Researcher: The target is L-ectoine synthase from Nocardia, possibly just one domain of it: MIVRTIRDITGTDRQVDTDHWISKRIVLSDDDVGFSYHETTVAAGTETPLHYPDYIEAVWLIEGHGHLIDRDSETAHTLAPGTMYLLDGHERHTIIADTRLRMYCVFAPAVPPGSD

The starting design is a 69-residue minibinder: GMTEAEKRSELRLWLKAARQILREAREREAAGESGRLSPSERRIVERFLEAARQVPPEVIEEAIREVLQ

Here is the predicted structure of the unmutated complex.
């Protein structure tokens, strides 16, 4: 059994910061469970293009508002608390944050420590 | 530094997204809600306008016809 808090992770090598987002990695490949689990916060007013060609990602948005652009289907989706999306096709996508976004993310396979 | 093909792809993407946003805003107004655009909705429309400035007018007209199919 593994128990971690966001406080335990903050400021450690399980935290990855960029100009647009902060990822706090609750589960990583070193935990040997086949998936990763992250809390991600996206800064308000940002537009962030993303592409994870080697991973499937599921996202659950807990807080904030914005839009998700699926660049492959050329479709816009509203982001609001309770929105879930699954990138099962390794889609190029863009997050446009109206407010700060707080979300929980699962990646498969597992992300190595210190990776973005 | 975008290529001409990348500029056309950006135009098509943001045209489709902006059209969707504006249609949804009209639907909200028709339902008795505000048709005002959120910041990200305005940003999507701005991205279309930015993309349209990167191409000649005839490319814009072609993209509009293509999307309306």
């Amino acid at each position: 059994m593994i128990v971690r808090t966001i406080r335990d992770i903050t400021g450690t090598d399980r935290q990855v910061d960029t100009d647009h987002w902060i990822s706090k990695r609750i589960v990583l490949s070193d935990d040997d469970v086949g998936f990763s689990y992250h809390e991600t916060t996206v800064a308000a007013g940002t537009e962030t293009p993303l592409h994870y060609p080697d991973y499937i990602e599921a996202v659950w948005l807990i807080e904030g508002h914005g839009h998700l652009i699926d660049r492959d289907s050329e479709t816009a989706h509203t982001l609001a608390p309770g929105t879930m999306y699954l990138l099962d096709g390794h889609e190029r996508h863009t997050i446009i944050a109206d407010t700060r976004l707080r979300m929980y993310c699962v990646f498969a396979p597992a992300v190595p420590p210190g990776s973005d | 530094g975008m290529t001409e093909a990348e500029k056309r792809s950006e135009l098509r993407l943001w045209l489709k997204a902006a059209r969707q946003i504006l249609r949804e805003a009209r639907e909200r107004e028709a339902a008795g809600e505000s048709g005002r655009l959120s910041p990200s909705e305005r940003r999507i429309v701005e991205r279309f306008l930015e993309a349209a400035r990167q191409v000649p007018p005839e490319v814009i007209e072609e993209a509009i016809r293509e999307v309306l199919q």

Where do they meet?

Modeller: Mostly on the target's strands, around Glu47, His67, Ile69, Glu74, Ala76 and Ile96, and at its loop residues Arg71 and Asp98. The binder's first two helices make the contacts. Every structure and outcome here is computed, with no affinity measurements behind it. Each design is compared with the template, the best design so far.

Researcher: Consider leucine in place of the binder's Gln20, glutamine in place of Arg43 and lysine in place of Ile44. Gln20 hydrogen-bonds to the target's Ala76 backbone, Arg43 pairs with its Glu47, and Ile44 packs against its His67, Ile69 and Ile96. Does this raise, lower or preserve predicted binding?

Modeller: Lowers it sharply, leaving no reliable pose. Leucine's side chain cannot hydrogen-bond, glutamine cannot form a salt bridge, and lysine brings charge to a hydrophobic patch. Any of these could be responsible.

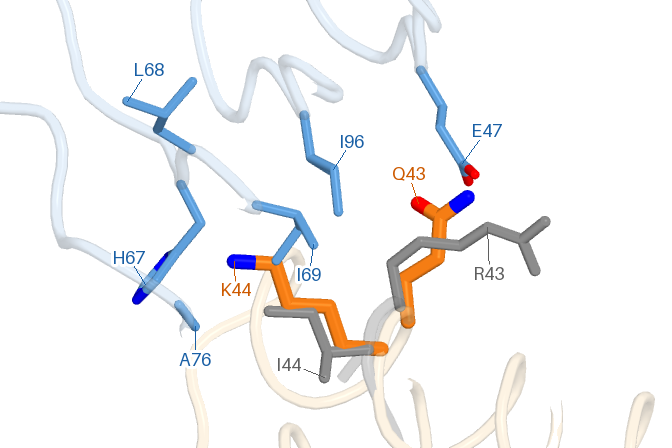
Lysine 44 and glutamine 43, overlaid on the earlier pose near the target's Glu47, Ile69 and Ile96, with old side chains gray, new ones orange and target residues blue. Dashes in these pictures mark polar contacts in a single prediction; some don't hold up in repeat predictions, and the text doesn't count them.

Researcher: Take tryptophan in place of Glu10, tyrosines in place of Leu13 and Ala17, and glutamine in place of Glu41. On the target, Glu10 pairs with Arg71, Leu13 lies against Arg71 and Glu74, Ala17 grazes Ala76, and Glu41 rests on His67. Is this a predicted upgrade or downgrade?

Modeller: A large downgrade, with no clear placement. Three aromatic rings may overcrowd the first helix's binding face, and tryptophan cannot keep the salt bridge.

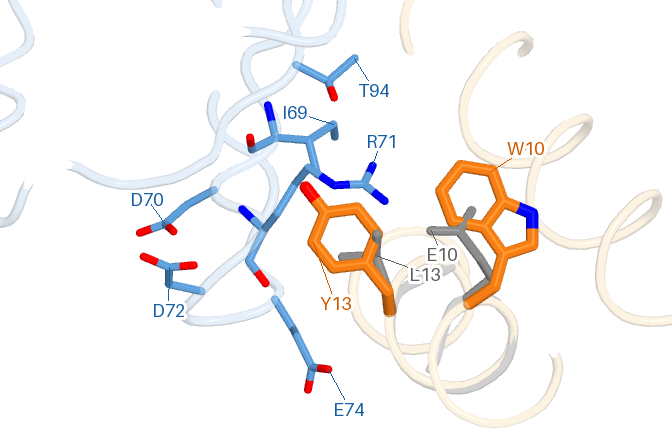
Tyrosine 13 and tryptophan 10, overlaid on the earlier pose near the target's Arg71 and Glu74.

Researcher: What about arginine in place of Lys16, leucines in place of Ala17 and Glu41, and asparagine in place of Arg47? Lys16 pairs with the target's Glu74, and the binder's Arg47 with the target's Glu47; Ala17 and Glu41 sit as before. Is the effect on predicted affinity positive, negative or null?

Modeller: Strongly negative, and the binder's position becomes uncertain. Short, neutral asparagine cannot keep the bridge to Glu47, which is one plausible cause among four replacements.

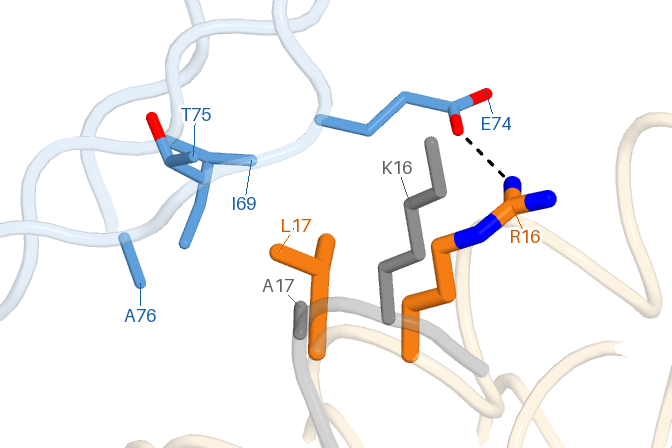
Leucine 17 and arginine 16 beside the target's Ile69, Glu74, Thr75 and Ala76.

Researcher: Compare the template with a design carrying leucines in place of Met2 and Ala17, aspartate in place of Ser9 and alanine in place of Glu61. Ser9 brushes the target's Glu74 and Ala17 its Ala76, while the others make no lasting contact. Which is predicted to bind more tightly?

Modeller: The variant, which becomes the template. Leu17 now packs against the target's Ile69, Glu74, Thr75 and Ala76, while the other three have no stable contact. Leucine probably fills space that alanine leaves empty, though its share of the gain isn't isolated. It also appears in the previous design, so a replacement can't be judged apart from its companions.

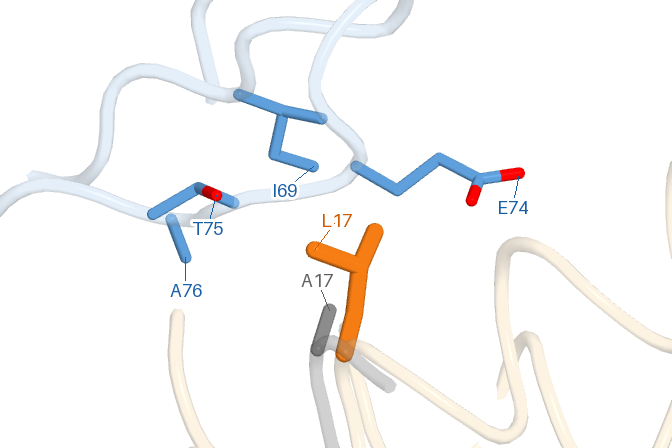
Leucine in place of Ala17, with the target's Ile69, Glu74, Thr75 and Ala76.

Researcher: Consider lysine in place of Pro39, threonine in place of Glu41 and tyrosine in place of Arg43. On the target, Pro39 touches Asp98, Glu41 touches His67, and Arg43 reaches both Glu47 and Ile96. What happens to predicted binding?

Modeller: It falls steeply, and no dependable pose emerges. Tyrosine gives up the charge facing Glu47, and losing proline may unsettle the start of the second helix.

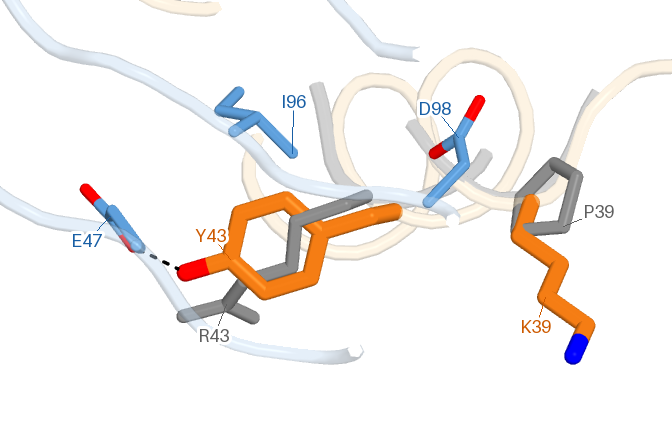
Tyrosine 43 and lysine 39 with the target's Glu47, Ile96 and Asp98.

Researcher: Now alanine in place of Pro39, lysines in place of Glu41 and Arg43, and serine in place of Ile44. That involves the same contacts, plus Ile44's packing on the target's His67, Ile69 and Ile96. A predicted upgrade or downgrade?

Modeller: A severe downgrade, without a trustworthy pose. Keeping a positive charge at 43 isn't enough here. Small, polar serine may leave the target's isoleucines uncovered.

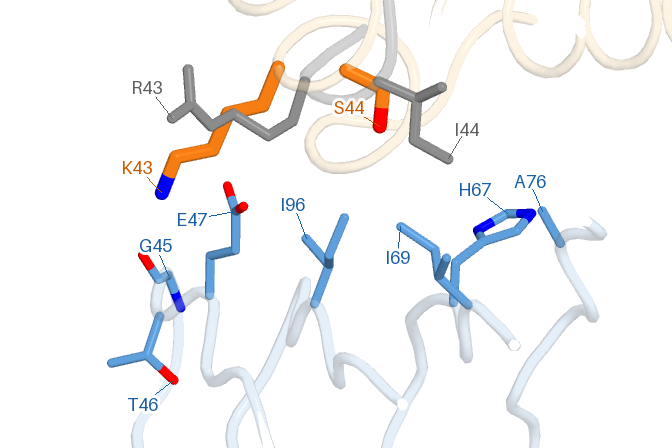
Serine 44 and lysine 43, overlaid on the earlier pose near the target's Glu47, Ile69 and Ile96.

Researcher: Take tyrosines in place of Glu10 and Arg47, which bridge to the target's Arg71 and Glu47, and arginine in place of Ile44, on the hydrophobic patch. Is the modelled effect on affinity positive, negative or null?

Modeller: Very negative; the complex is no longer well defined. Both bridges lose their charged partner, while a new charge lands where it is probably costly to bury.

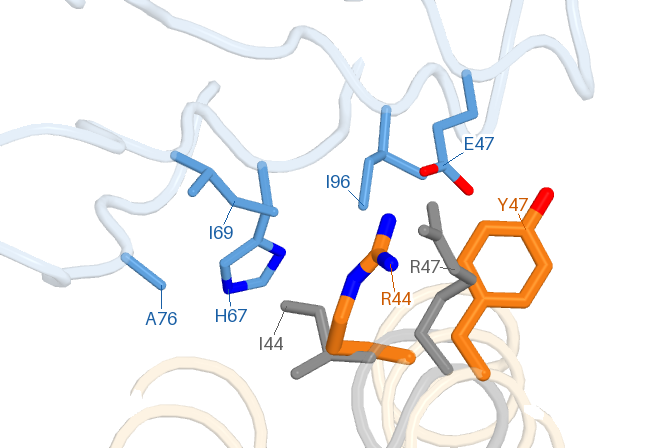
Arginine 44 and tyrosine 47, overlaid on the earlier pose near the target's Glu47, Ile69 and Ile96.

Researcher: Another design has glutamine in place of Leu17, glycine in place of Gln20, arginine in place of Glu41 and serine in place of Arg43. The first two meet the target around Ala76, the others at His67 and Glu47. Is it or the template expected to bind more tightly?

Modeller: The template, by far. The variant finds no convincing pose. Glutamine likely suits Leu17's niche poorly, glycine removes a hydrogen-bonding side chain and tends to loosen helices, and serine cannot form a salt bridge.

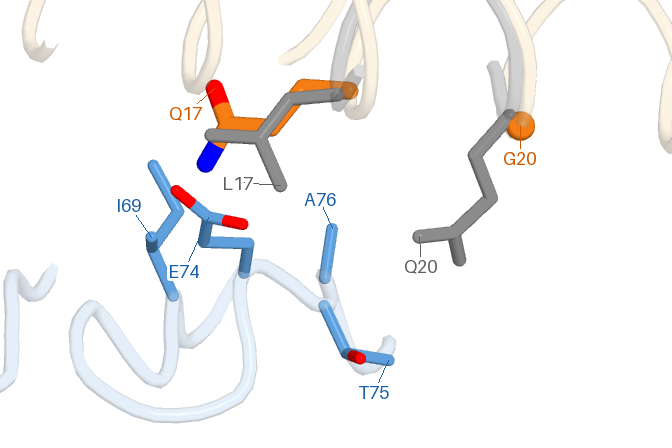
Glutamine 17 and glycine 20, overlaid on the earlier pose near the target's Ile69, Thr75 and Ala76.

Researcher: Consider phenylalanine in place of Leu17, isoleucine in place of Ser40, valine in place of Ile44 and histidine in place of Arg47. Ser40 hydrogen-bonds to the target's His67 and Asp98, Leu17 and Ile44 share its Ile69, and Arg47 pairs with its Glu47. Does predicted binding rise, fall or hold?

Modeller: It falls a long way, with the pose unresolved. Isoleucine lacks serine's hydroxyl and may be too bulky there. Histidine, usually neutral, is also a doubtful partner for glutamate.

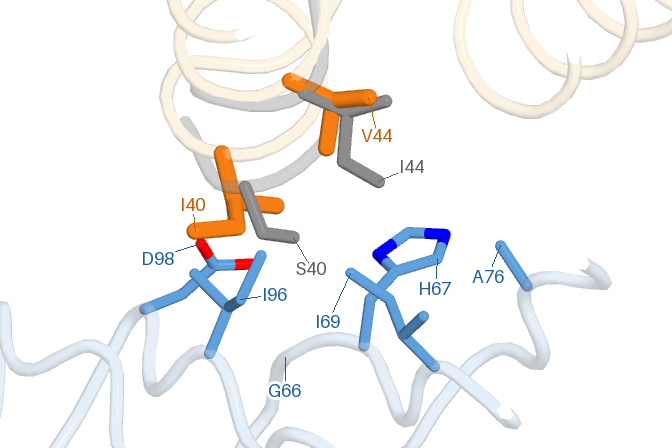
Isoleucine 40 and valine 44, overlaid on the earlier pose near the target's His67, Ile96 and Asp98.

Researcher: What of tyrosines in place of Glu10 and Arg47, with valine in place of Gln20? The originals bond to the target's Arg71, Glu47 and Ala76 backbone, respectively. An upgrade or a downgrade in the predictions?

Modeller: A big downgrade, with no settled binding mode. Leu17 and Ile44 are untouched, which suggests that hydrophobic packing alone cannot hold the binder in position.

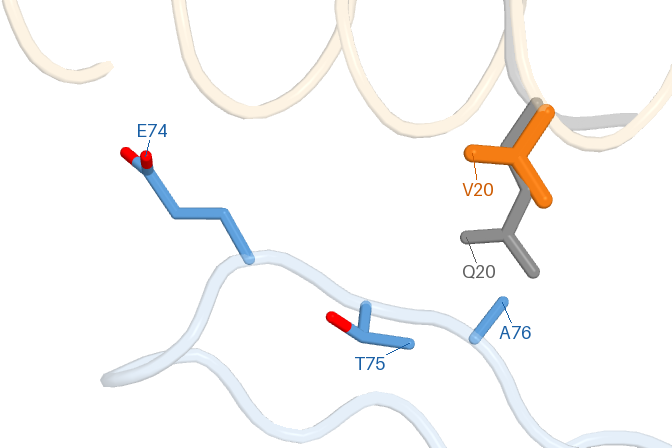
Valine in place of Gln20, overlaid on the earlier pose near the target's Glu74, Thr75 and Ala76.

Researcher: Take aspartates in place of Trp14 and Ser40, lysine in place of Ser38 and arginine in place of Pro39. Trp14 leans on the target's Ile69. Ser38, in a loop, skims its His67 and Asp98, beside the contacts of Pro39 and Ser40. Which way does predicted affinity move?

Modeller: Far down, and the docking is uncertain. Aspartate at 40 would probably repel the target's Asp98, and at 14 it offers Ile69 little hydrophobic surface.

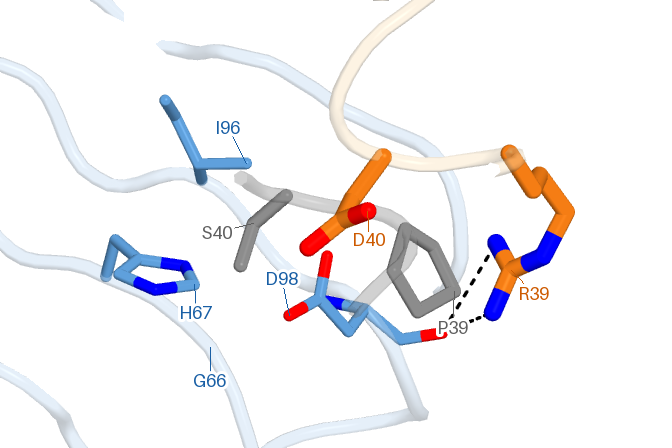
Aspartate 40 and arginine 39 with the target's His67, Ile96 and Asp98.

Researcher: Compare the template with proline in place of Glu10, methionine in place of Leu17, glutamine in place of Arg43 and tyrosine in place of Arg47. Leu17 sits by the target's Ile69 and Ala76, and the rest bridge to its Arg71 or Glu47. Which has the tighter predicted binding?

Modeller: The template, by a wide margin; the variant can't be placed reliably. Glu47 loses both arginine partners and proline may distort the first helix, so this says little about methionine.

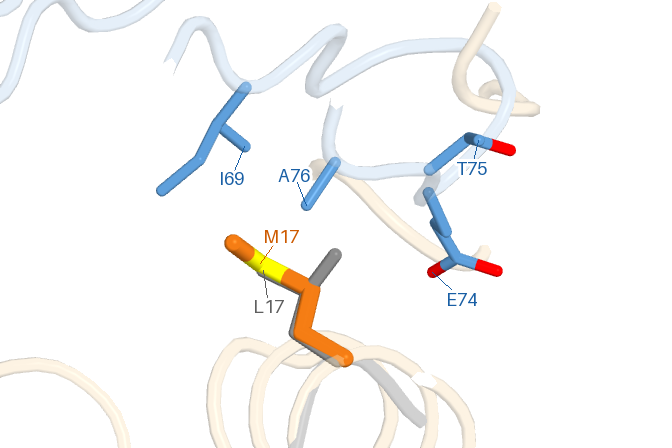
Methionine in place of Leu17, overlaid on the earlier pose near the target's Ile69, Thr75 and Ala76.

Researcher: Consider arginine in place of Lys16, glutamate in place of Leu49, asparagine in place of Val55 and valine in place of Ala63. Only Lys16 has a steady contact, packing and pairing with the target's Glu74. Does this raise, lower or preserve predicted binding?

Modeller: Raises it, and all four replacements join the template. Arg16 keeps the packing and the salt bridge, and the others stay off the target. Arginine's broad charged tip may suit the carboxylate, but the contacts are essentially unchanged and don't explain the gain.

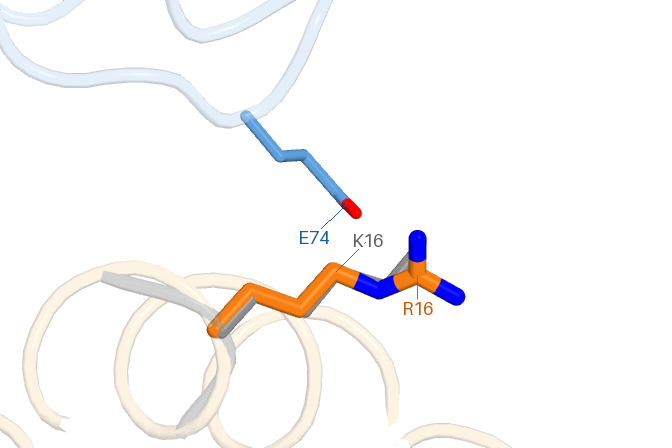
Arginine in place of Lys16, with the target's Glu74.

Researcher: Now histidine in place of Arg12, lysine in place of Leu17, proline in place of Ile21 and serine in place of Glu41. On the target, Arg12 pairs with Glu74, Leu17 packs around Ile69, Ile21 grazes His67 and Ala76, and Glu41 meets His67. A predicted upgrade or downgrade?

Modeller: A major downgrade, with no credible pose. Lysine puts charge into a largely hydrophobic contact, proline may break the helix, and histidine probably weakens the pairing with Glu74.

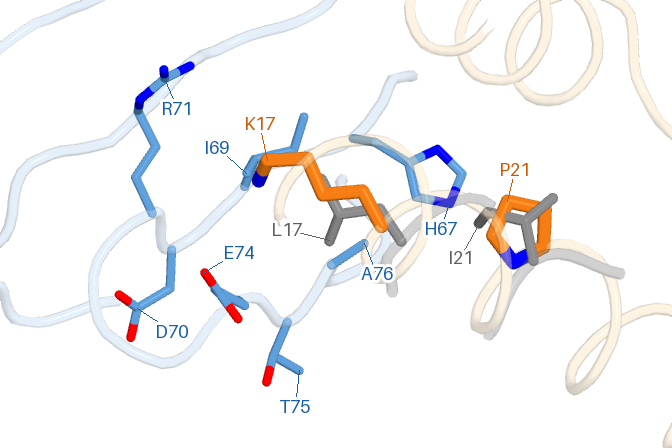
Lysine 17 and proline 21, overlaid on the earlier pose near the target's His67, Ile69 and Ala76.

Researcher: Take aspartate in place of Glu10, leucine in place of Trp14, alanine in place of Ser38 and histidine in place of Arg47. Their target partners are Arg71, Ile69, a light touch on His67 and Asp98, and Glu47. Is the computed effect on affinity positive, negative or null?

Modeller: Heavily negative, and the pose is in doubt. Every side chain shrinks, so reach may matter even where charge or hydrophobicity is kept. Histidine may also forfeit the bridge to Glu47.

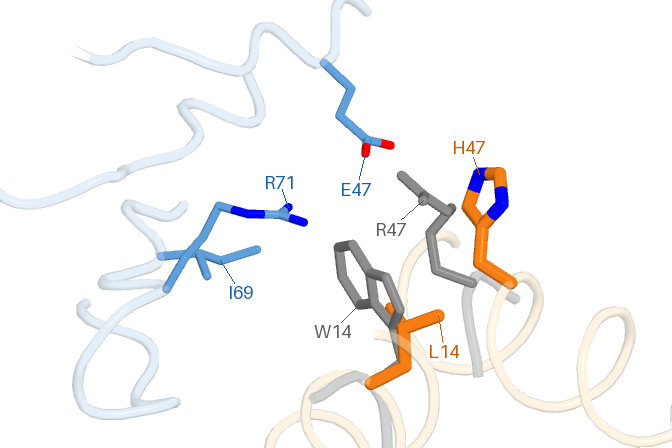
Histidine 47 and leucine 14, overlaid on the earlier pose near the target's Glu47, Ile69 and Arg71.

Researcher: Set the template against methionine in place of Glu10, proline in place of Arg16 and leucine in place of Ile21. The first two bridge to the target's Arg71 and Glu74, and Ile21 brushes its His67 and Ala76. Which is modelled as the tighter binder?

Modeller: The template, by a lot. Met10 makes no lasting contact, Pro16 touches Glu74 without a salt bridge, and Leu21 grazes the same residues as before. The binder's Leu13 also loses Glu74, and its Ile44 loses His67. The missing bridges and a proline within the helix are the likely causes.

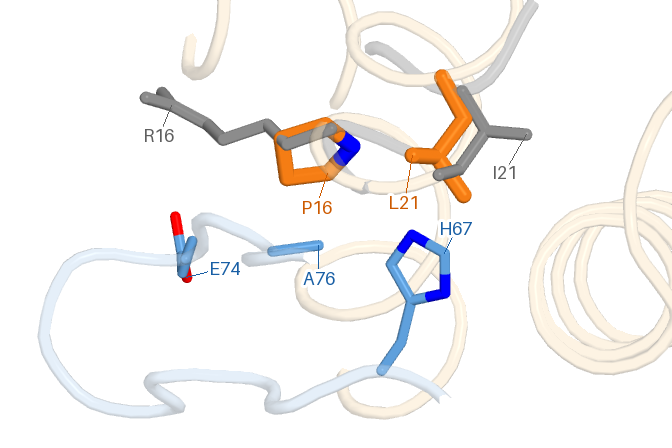
Proline 16 and leucine 21 with the target's His67, Glu74 and Ala76.

Researcher: Consider leucine in place of Val45 and tyrosine in place of Phe48, in the second helix, with valine in place of Ile64, in the third. None steadily touches the target. Does predicted binding rise, fall or hold?

Modeller: It rises, and this becomes the template. The new residues form no stable target contacts either, and the binder's Ser40 and Ile44 stop packing on the target's Gly66 and His67, respectively. The contacts don't account for the gain; better packing within the binder is one possibility.

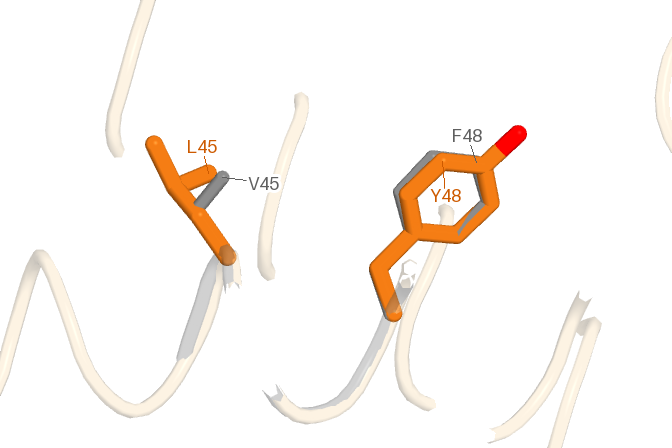
Leucine 45 and tyrosine 48, with no target residue near enough to be drawn.

Researcher: What about glycine in place of Ser38, histidine in place of Glu41 and tyrosine in place of Arg47? Ser38 skims the target's His67 and Asp98, Glu41 rests on its His67, and Arg47 pairs with its Glu47. A predicted upgrade or downgrade?

Modeller: A steep downgrade, lacking a firm pose. Every design that replaces Arg47 fares this way, which points to its salt bridge, although it is never replaced alone.

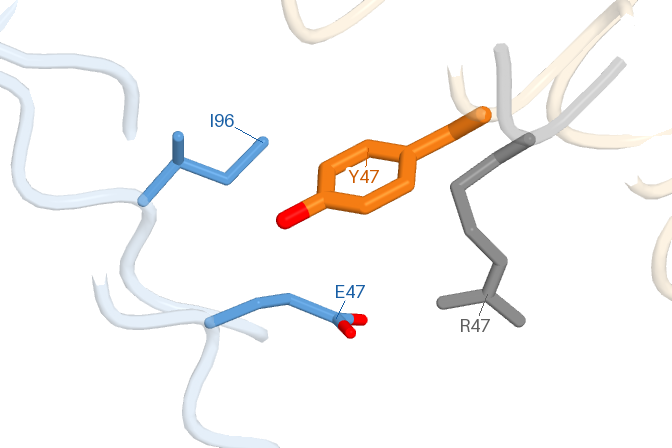
Tyrosine in place of Arg47, with the target's Glu47 and Ile96.

Researcher: Take methionine in place of Gln20, asparagine in place of Ser40 and valine in place of Arg43. On the target, Gln20 bonds to the Ala76 backbone, Ser40 to His67 and Asp98, and Arg43 to Glu47. What is the expected effect on affinity?

Modeller: Sharply negative, with no well-supported pose. Methionine and valine cannot reproduce those polar bonds, and asparagine may be too large for serine's spot.

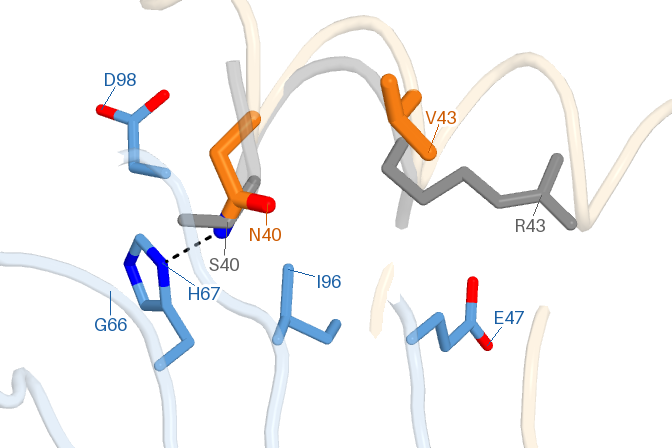
Asparagine 40 and valine 43 with the target's Glu47, His67, Ile96 and Asp98.

Researcher: Which design comes out best overall?

Modeller: The template that gains Leu45, Tyr48 and Val64. It also carries Leu2, Asp9, Leu17 and Ala61, along with Arg16, Glu49, Asn55 and Val63. Its interface is confidently modelled, and it is predicted to bind far better than the starting design.

Its sequence is: GLTEAEKRDELRLWLRLARQILREAREREAAGESGRLSPSERRILERYEEAARQNPPEVIAEVVREVLQ

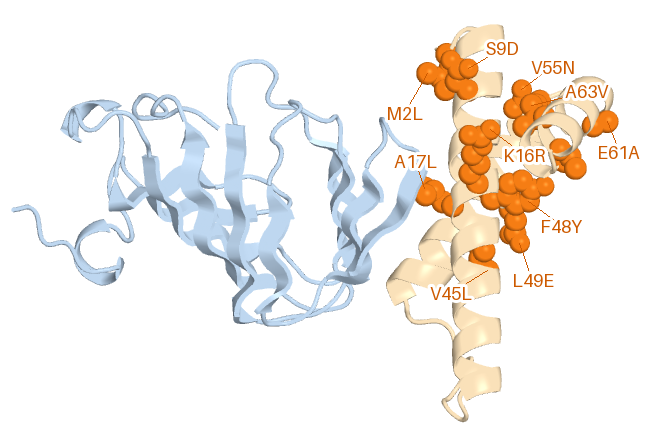
The final complex, with the target pale blue, the binder pale orange and side chains that differ from the start as orange spheres.

Researcher: So what does this target want from a binder?

Modeller: The predictions favor a hydrophobic centre ringed by matched polar partners. In the centre, the binder's Trp14, Leu17 and Ile44 cover the target's Ile69, with Leu17 extending to Thr75 and Ala76, and Ile44 to Ile96. Around them, the target's Glu74 takes positive side chains at binder positions 12 and 16, its Glu47 takes arginines at 43 and 47, and its Arg71 takes glutamate at 10, with Leu13 alongside. The binder's Gln20 hydrogen-bonds to the target's Ala76 backbone, and the small Ser40 to its His67 and Asp98, flanked by the binder's Pro39 and Glu41.

The predictions disfavor charged or polar residues in that centre, neutral replacements for the salt bridges, larger residues at 40 and prolines within the first helix. Since replacements always come in groups, these are inferences from patterns. Every predicted gain keeps the salt bridges and hydrogen bonds, and includes changes away from the interface.